# Mutating a nanobody against a DUF1353 domain-containing protein

A site that mixes aromatic rings, exposed backbone and charged side chains poses a chemical problem: a binder must cover the greasy surfaces without leaving polar groups buried and unpaired. Here that site belonged to a DUF1353 domain-containing protein from a Lentisphaerota bacterium, and the binder was a nanobody. Every structure and binding outcome below was computed, not measured.

Target: MATWKYLLDGDLEHWIADEAAPRFSNPWLMIERDGDGTRIRVRAGYAWDGCTGAPDLPGTRQASCLHDAVYQFAEAIGAASGWSVRAVLRWGDQLFRERMQADGAARPVVWLYFLAVRLFGYAFHAAVRRLRAWRNR

Starting nanobody: QVQLQESGGGLVQAGGSLRLSCAASGISISGNLLAWYRQTPGKQRERIAIIANPENTWYVDSVKGRFTISRDDAKNTMYLQMNSLIPEDTAVYYCNLNKKGIGYHEEFWGRGTQVTVSS

A model of the two together, with the target as the first chain:
């Protein structure tokens, strides 16, 4: 039985003062220019499981939603933006850190969670992709 | 081959009720995000209800309190109970199955069923 921990009740938005971002849009996720920065929107109804492999500590829930959406669509983002998948995932990890900081997560939590995704996020993503490729042979 | 088939649409008087069904074949609905959309001529298709599990649902404001989404994973079927219908609910209603995982996302759509609410 599938269990989703969270479902967005309204759109989740985040703005960053950096124009260097992979542009993308689908019915669930938007990454677009907004002024001198970038606006990220995850649409109402998006479902995710919080921080994979870690507790959902204060200030991490919404950041984990943004992170999950970038990871879920990383290949599509790369195709649309011309960024490598690795660069998209790295950008998503930085977005995760920035949002936890903005939401007031404790500094040790921000550092620990960011380090974890930087060290393991790509390898985990690549391993899951490889498993799916083998099953489809 | 994945197929989603809606049923239960039709003509109903304002204030009435309908129950839509969406039967899936070629894929299990268990573990997947299910939604209802509707579309009126000349407008974009609108997401109106989502169910992740029985305790985790979302509704667009215009249908909150009137519509109820539910799922029966054993029958591989999703439902939309529509009460207190108004003429503005007239639309083609589509079921949607969203299969996602790390690094992938697939959507499947039904063919739609017409709901017409007369005053």
């Amino acid at each position: 039985m599938a269990t989703w921990k969270y479902l967005l009740d309204g759109d989740l938005e985040h703005w960053i003062a950096d124009e260097a971002a992979p542009r993308f849009s689908n019915p669930w996720l938007m990454i677009e220019r907004d002024g001198d920065g970038t606006r990220i929107r995850v649409r109402a109804g998006y479902a995710w499981d919080g921080c994979t492999g870690a507790p959902d500590l204060p200030g991490t829930r919404q950041a984990s939603c943004l992170h999950d959406a970038v990871y879920q669509f990383a290949e599509a983002i790369g195709a649309a933006s011309g960024w490598s998948v690795r660069a998209v995932l790295r950008w998503g990890d930085q977005l995760f850190r920035e949002r936890m900081q903005a939401d007031g997560a404790a500094r040790p939590v921000v550092w620990l969670y960011f380090l974890a995704v930087r060290l393991f996020g790509y390898a985990f993503h690549a391993a899951v992709r490889r498993l799916r490729a083998w099953r489809n042979r | 081959q994945v197929q989603l088939q809606e049923s239960g649409g039709g003509l109903v008087q304002a204030g009435g009720s309908l129950r839509l069904s969406c039967a899936a074949s070629g894929i299990s609905i268990s573990g997947n995000l299910l939604a209802w959309y509707r579309q009126t001529p000349g407008k974009q298709r609108e997401r109106i209800a989502i169910i992740a599990n029985p305790e985790n649902t979302w509704y667009v404001d215009s249908v909150k309190g009137r519509f109820t989404i539910s799922r029966d994973d054993a029958k591989n079927t999703m439902y939309l109970q529509m009460n207190s219908l108004i003429p503005e609910d007239t639309a083609v209603y589509y079921c949607n199955l969203n299969k996602k995982g790390i690094g992938y996302h697939e959507e499947f759509w039904g063919r739609g069923t017409q709901v017409t609410v007369s005053s």

Residues are numbered sequentially along each chain, not by an antibody scheme. All mutations were in the nanobody, and each mutant was compared with its parent, the best design up to that point.

## 1. A52G and G103N

A52 in CDR2 rested against the target's W4, while G103 in CDR3 grazed target Y71, Q72, H125 and R132. The double mutant ranked worse and could not be placed reliably on the target. Losing the methyl group or crowding the loop could have been responsible.

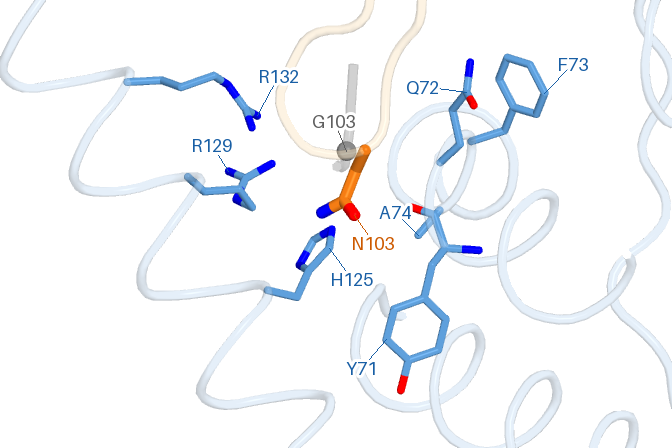
G103N overlaid on the earlier pose near target Y71, Q72, H125 and R132, with the old side chain gray, the new one orange and target residues blue. In every panel, a dashed line is a polar contact in that particular model; the text follows the consensus of the predictions, so the two can differ.

## 2. W58H

W58 in CDR2 lay against target D9 and A44 and hydrogen-bonded to the D9 backbone. Predicted binding was weaker with histidine, and no dependable pose emerged. The smaller ring probably could not match the indole's combination of reach and broad surface.

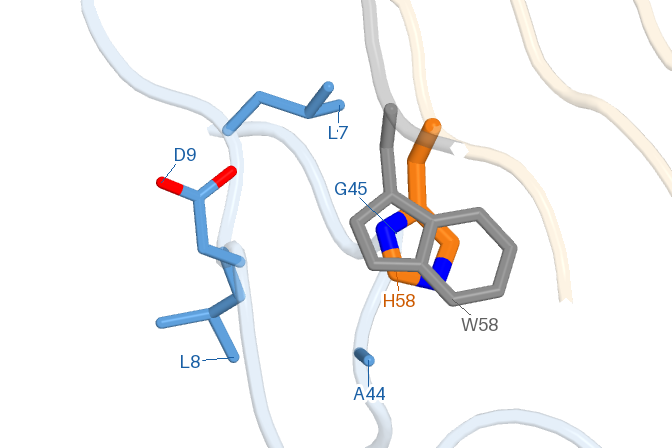
W58H beside target L7, D9 and A44.

## 3. N56L and K99R

N56 in CDR2 hydrogen-bonded to the backbone of target W4 and touched L7; K99 in CDR3 had no consistent partner. Predicted binding improved, and both mutations were carried forward. L56 lay along target W4, Y6 and L7, whereas R99 only brushed N136. Added hydrophobic contact was a plausible cause, although neither mutation was tested alone.

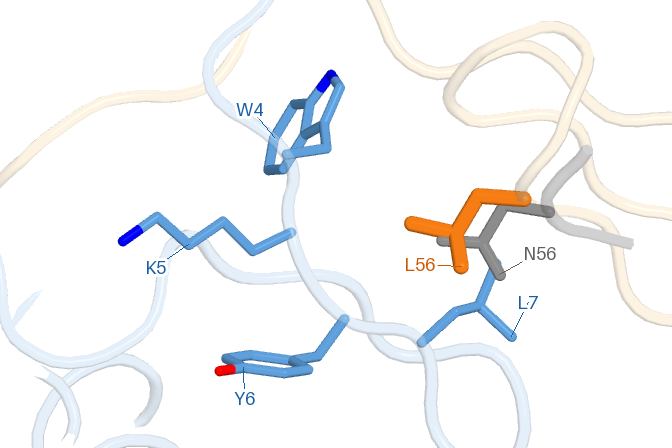
N56L beside target W4, K5, Y6 and L7.

## 4. L56N and G103P

In the parent, L56 covered target W4, Y6 and L7, and G103 made a backbone-to-backbone hydrogen bond with target Y71. This mutant came out far behind in the prediction, with no trustworthy pose. Proline lacks an amide hydrogen and restricts the backbone, which may have compounded the loss of leucine.

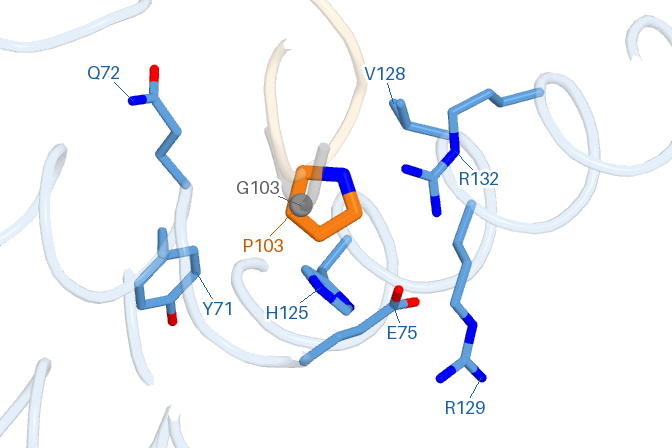
G103P overlaid on the earlier pose near target Y71, Q72 and R132.

## 5. G101L

G101 in CDR3 lightly touched target Q72. Leucine left predicted binding essentially unchanged and was not kept. It only skimmed target R135, and small shifts elsewhere may have cancelled out: nanobody L33 and I50 gained packing, while N53 lost its hydrogen bond to the target's W4 backbone.

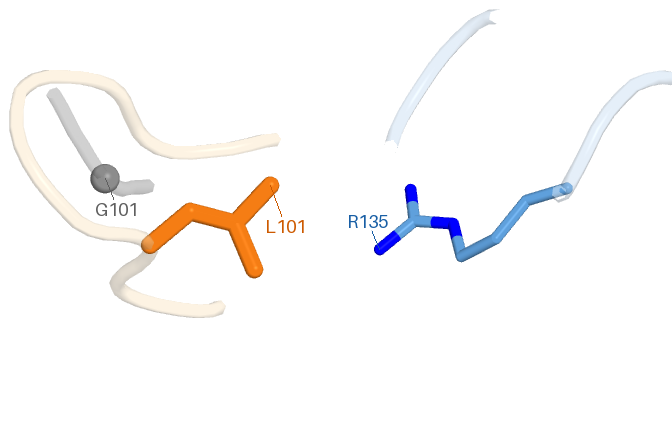
G101L near target R135.

## 6. H105F

H105 in CDR3 sat against the target aromatics W28 and F73. With phenylalanine, predicted binding was stronger, and this mutant became the parent. F105 retained both neighbors and added Q72. Nanobody L33 also met target W4, and the Y104 backbone hydrogen-bonded to Q72. A nonpolar side chain likely suited this aromatic patch better than a polar imidazole.

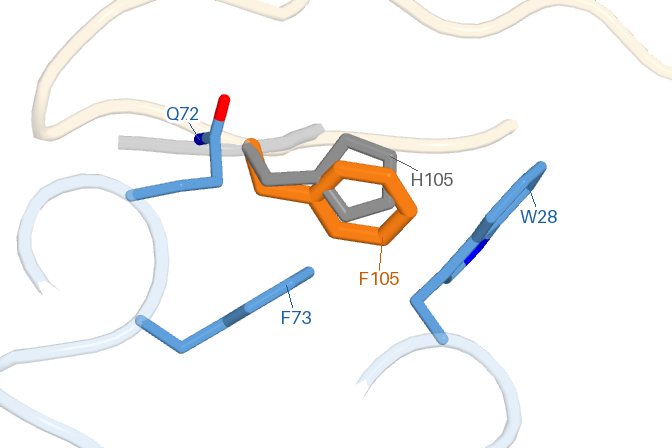
H105F among target W28, Q72 and F73.

## 7. I50V and T57S

In CDR2, I50 contacted target L7, W28 and G45, and T57 only grazed L7. The pair ranked about level with the parent and was set aside. V50 reached only G45, S57 still grazed L7, and nanobody L33 shifted from target A47 to W28. That shift may have offset the shorter side chain at position 50.

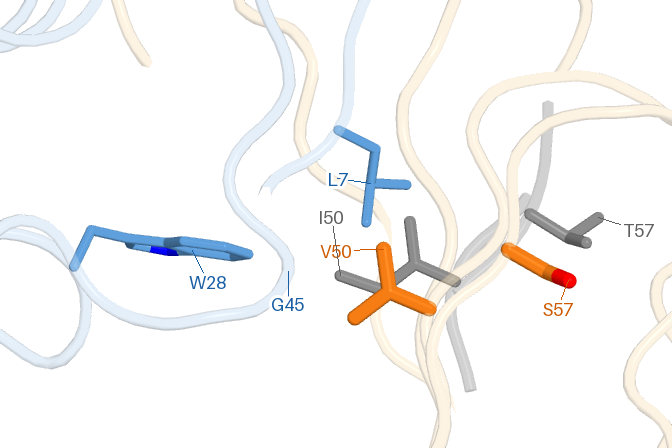
I50V and T57S near target L7, W28 and G45.

## 8. G101I

G101 now hydrogen-bonded to target Q72 through its backbone. Isoleucine made no appreciable difference to predicted binding, so glycine stayed. The bond survived and no packing was added, suggesting that the position had room for a side chain but little use for one.

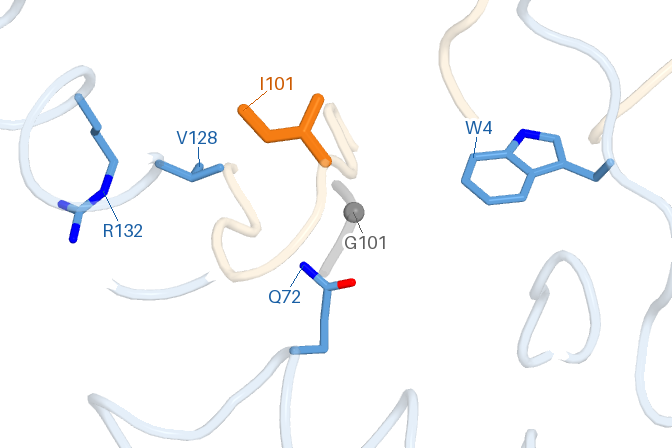
G101I near target W4, Q72, V128 and R132.

## 9. W58H and F105Y

W58 covered target D9, A44 and G45 and bonded to the D9 backbone, while F105 touched W28, Q72 and F73. Predicted binding was reduced. H58 contacted L7 and D9 without the hydrogen bond, and Y105 gained a hydrogen bond to W28 but left Q72. W58H had already fared poorly alone, so tyrosine's contribution was uncertain.

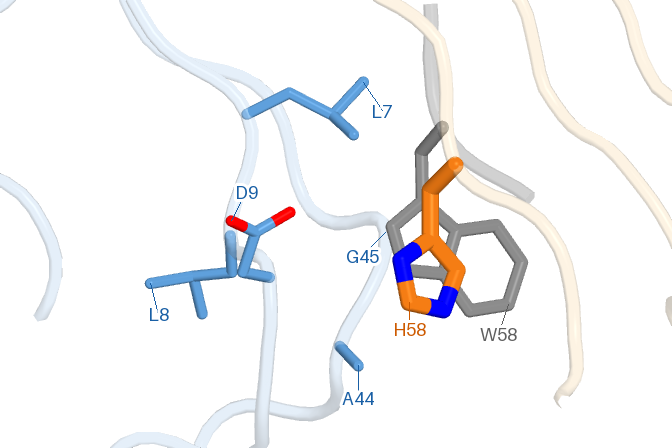
W58H near target L7, D9, A44 and G45.

## 10. T57S

T57, tested alone this time, had only a marginal contact with target L7. The prediction stayed about the same, and the parent was retained. Serine touched L7 just as lightly, so threonine's methyl group appeared dispensable.

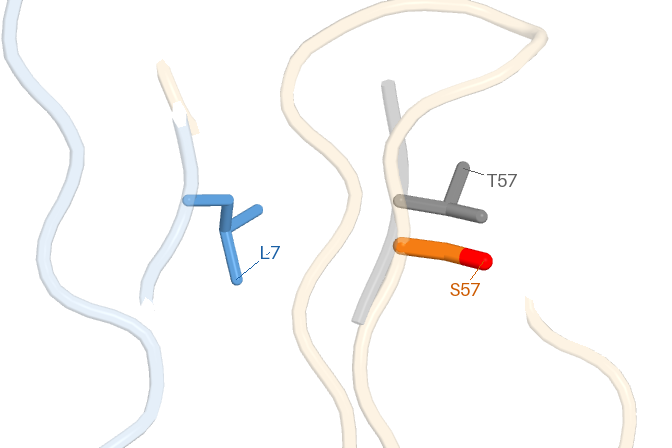
T57S beside target L7.

## 11. L56F

L56 lay along the target stretch of W4, K5, Y6 and L7. Phenylalanine ranked far worse. It touched the same residues, and nanobody L33 moved from target A47 to W28, as it had without penalty in mutant 7. The contacts did not explain the drop, though a rigid ring may have fitted less well than leucine.

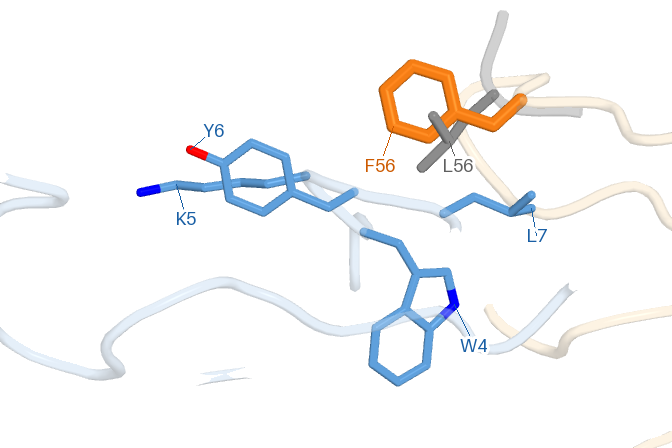
F56 and L56 in the L56F mutation, against target W4, K5, Y6 and L7.

## 12. Y104F and F105L

Y104 in CDR3 leaned on target R132 and bonded to Q72 through its backbone; F105 touched W28, Q72 and F73. Predicted binding was effectively unchanged, and neither mutation was adopted. F104 preserved the tyrosine's contacts, while L105 kept only F73. Nonpolar character may therefore have mattered more than aromaticity at position 105.

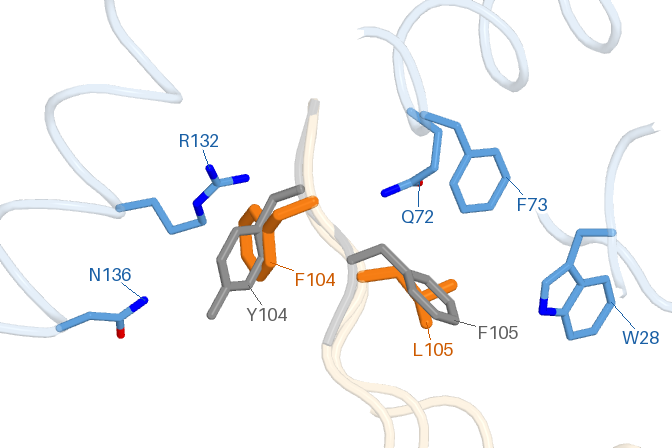
Y104F and F105L near target W28, Q72, F73 and R132.

## 13. G31R and L56Q

G31 in CDR1 skimmed target M1, A2 and W4, and L56 covered W4 through L7. Predicted binding was much weaker. R31 merely brushed W4. Q56 hydrogen-bonded to the K5 backbone and kept Y6 and L7, but both it and nanobody L33 lost W4, and W58 lost its bond to target D9. A polar residue at 56 may have been costly, though the arginine could have contributed.

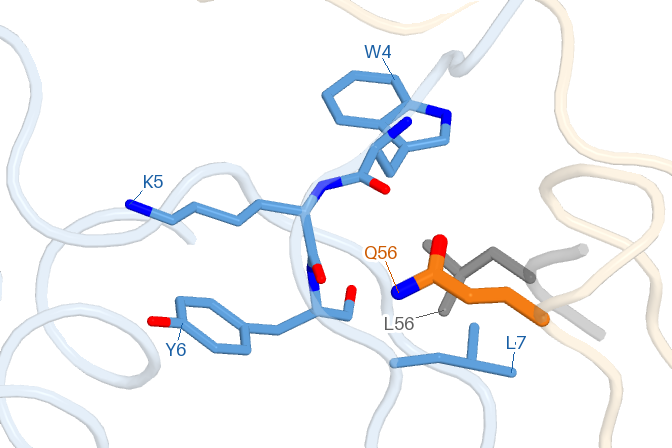
L56Q beside target W4, K5, Y6 and L7.

## 14. W58R and G101M

W58 spanned target D9, A44 and G45, and the G101 backbone bonded to Q72. The mutant fell far behind in the prediction. R58 formed a salt bridge with D9 and touched L7, but gave up A44, G45 and the bond to the D9 backbone. M101 kept the Q72 bond. Since position 101 had tolerated other bulky residues, losing the indole was the likelier cause, with the charge pair a poor substitute.

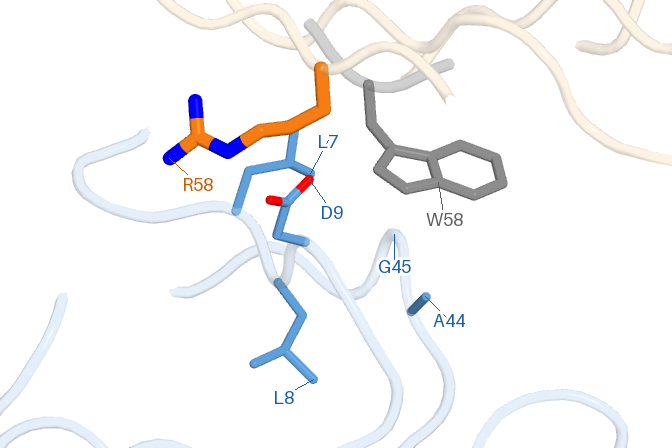
W58R near target L7, D9, A44 and G45.

## 15. T57S and N98I

T57 grazed target L7, and N98 in CDR3 had no stable contact. The mutant came out ahead in the prediction, and both mutations passed into the parent. S57 remained marginal, but I98 settled against target W28. Because T57S alone had been neutral, the gain probably came from isoleucine covering more of that tryptophan.

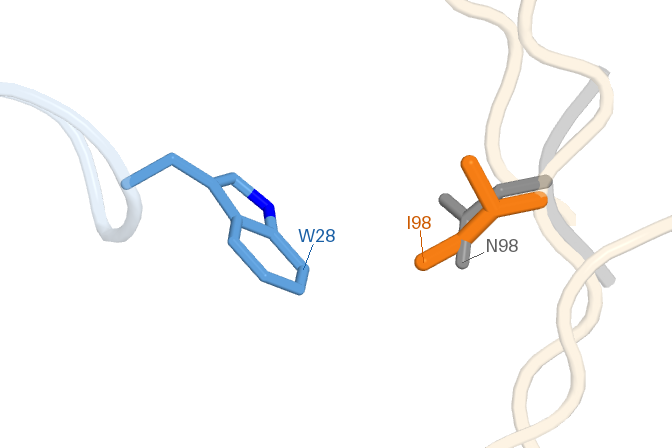
N98I beside target W28.

## 16. Y104T

Y104 rested on target R132, with its backbone bonded to Q72. Threonine ranked about the same and was not kept. The backbone bond persisted, while the R132 packing and the hydrogen bond from nanobody K100 to target Y46 disappeared. The ring thus seemed to contribute little.

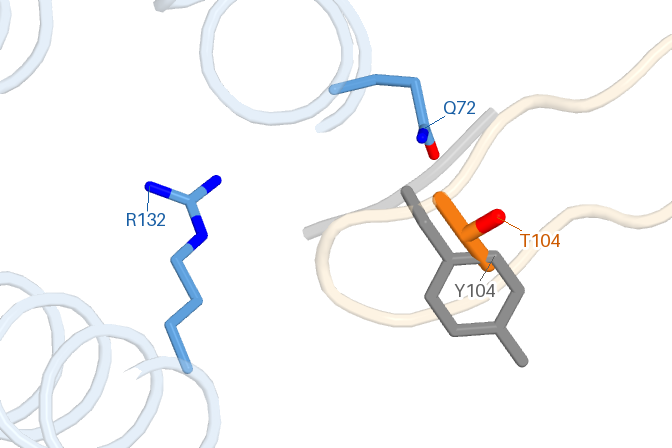
Y104T near target Q72 and R132.

## 17. I98Y and F105Y

I98 and F105 both touched target W28, and F105 also met Q72 and F73. The double tyrosine mutant ranked worse and was discarded. Y98 stayed on W28, but Y105 retained only F73. Nanobody R47 lost its bond to the target's A44 backbone, and K100 its packing on Y46. Extra bulk and hydroxyl groups may have crowded the patch, but neither mutation was isolated.

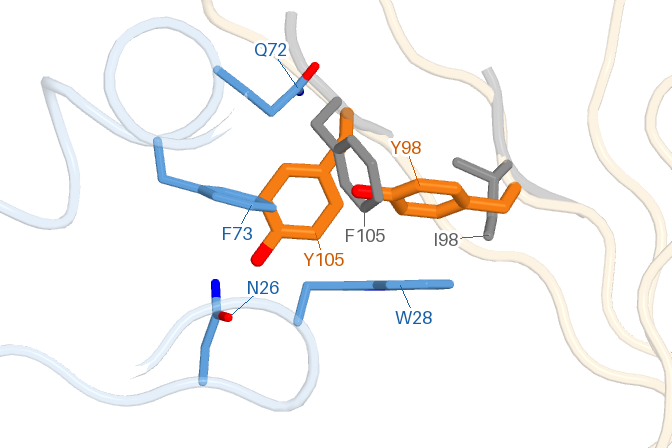
I98Y and F105Y near target N26, W28, Q72 and F73.

## The best design and what this target wants

Mutant 15 was the best overall, combining N56L, T57S, N98I, K99R and H105F. Its predicted binding was far stronger than that of the starting nanobody, and its interface was modelled with confidence.

Final nanobody: QVQLQESGGGLVQAGGSLRLSCAASGISISGNLLAWYRQTPGKQRERIAIIANPELSWYVDSVKGRFTISRDDAKNTMYLQMNSLIPEDTAVYYCNLIRKGIGYFEEFWGRGTQVTVSS

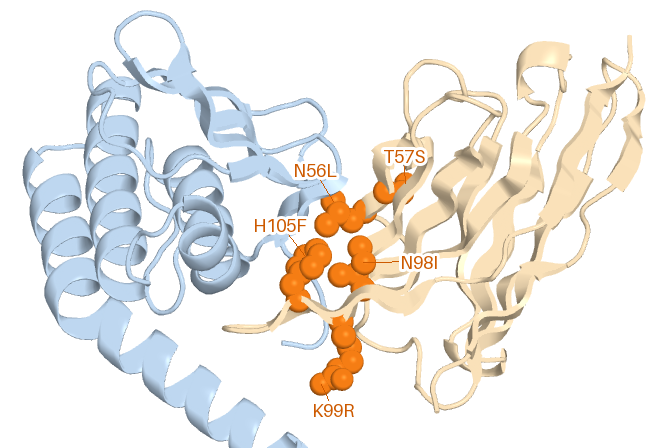
The final complex, with the target pale blue, the nanobody pale orange and side chains that differ from the start as orange spheres.

The predictions favored nonpolar coverage of two target patches. Along W4, Y6 and L7, they preferred leucine at nanobody position 56, with tryptophan at 58 beside D9, A44 and G45. Around W28 and F73, they preferred isoleucine at 98 and a nonpolar residue at 105, either phenylalanine or apparently leucine.

Polar anchors completed the modelled interface, although mutation never tested them. Nanobody K100 formed a salt bridge with target D68 and hydrogen bonds to Y46, Q72 and the A47 backbone, while framework R47 bonded to the backbone of target P27 and A44. Positions 57, 101 and 104 tolerated substitution, the last two bonding to Q72 through their backbone.

The predictions argued against phenylalanine at 56 and histidine at 58. Less certainly, because these came paired with other mutations, they disfavored polar residues at 56, arginine at 58, tyrosine at 98 or 105, and replacing G103. A new hydrogen bond or salt bridge was not enough to rescue mutants that lost nonpolar packing.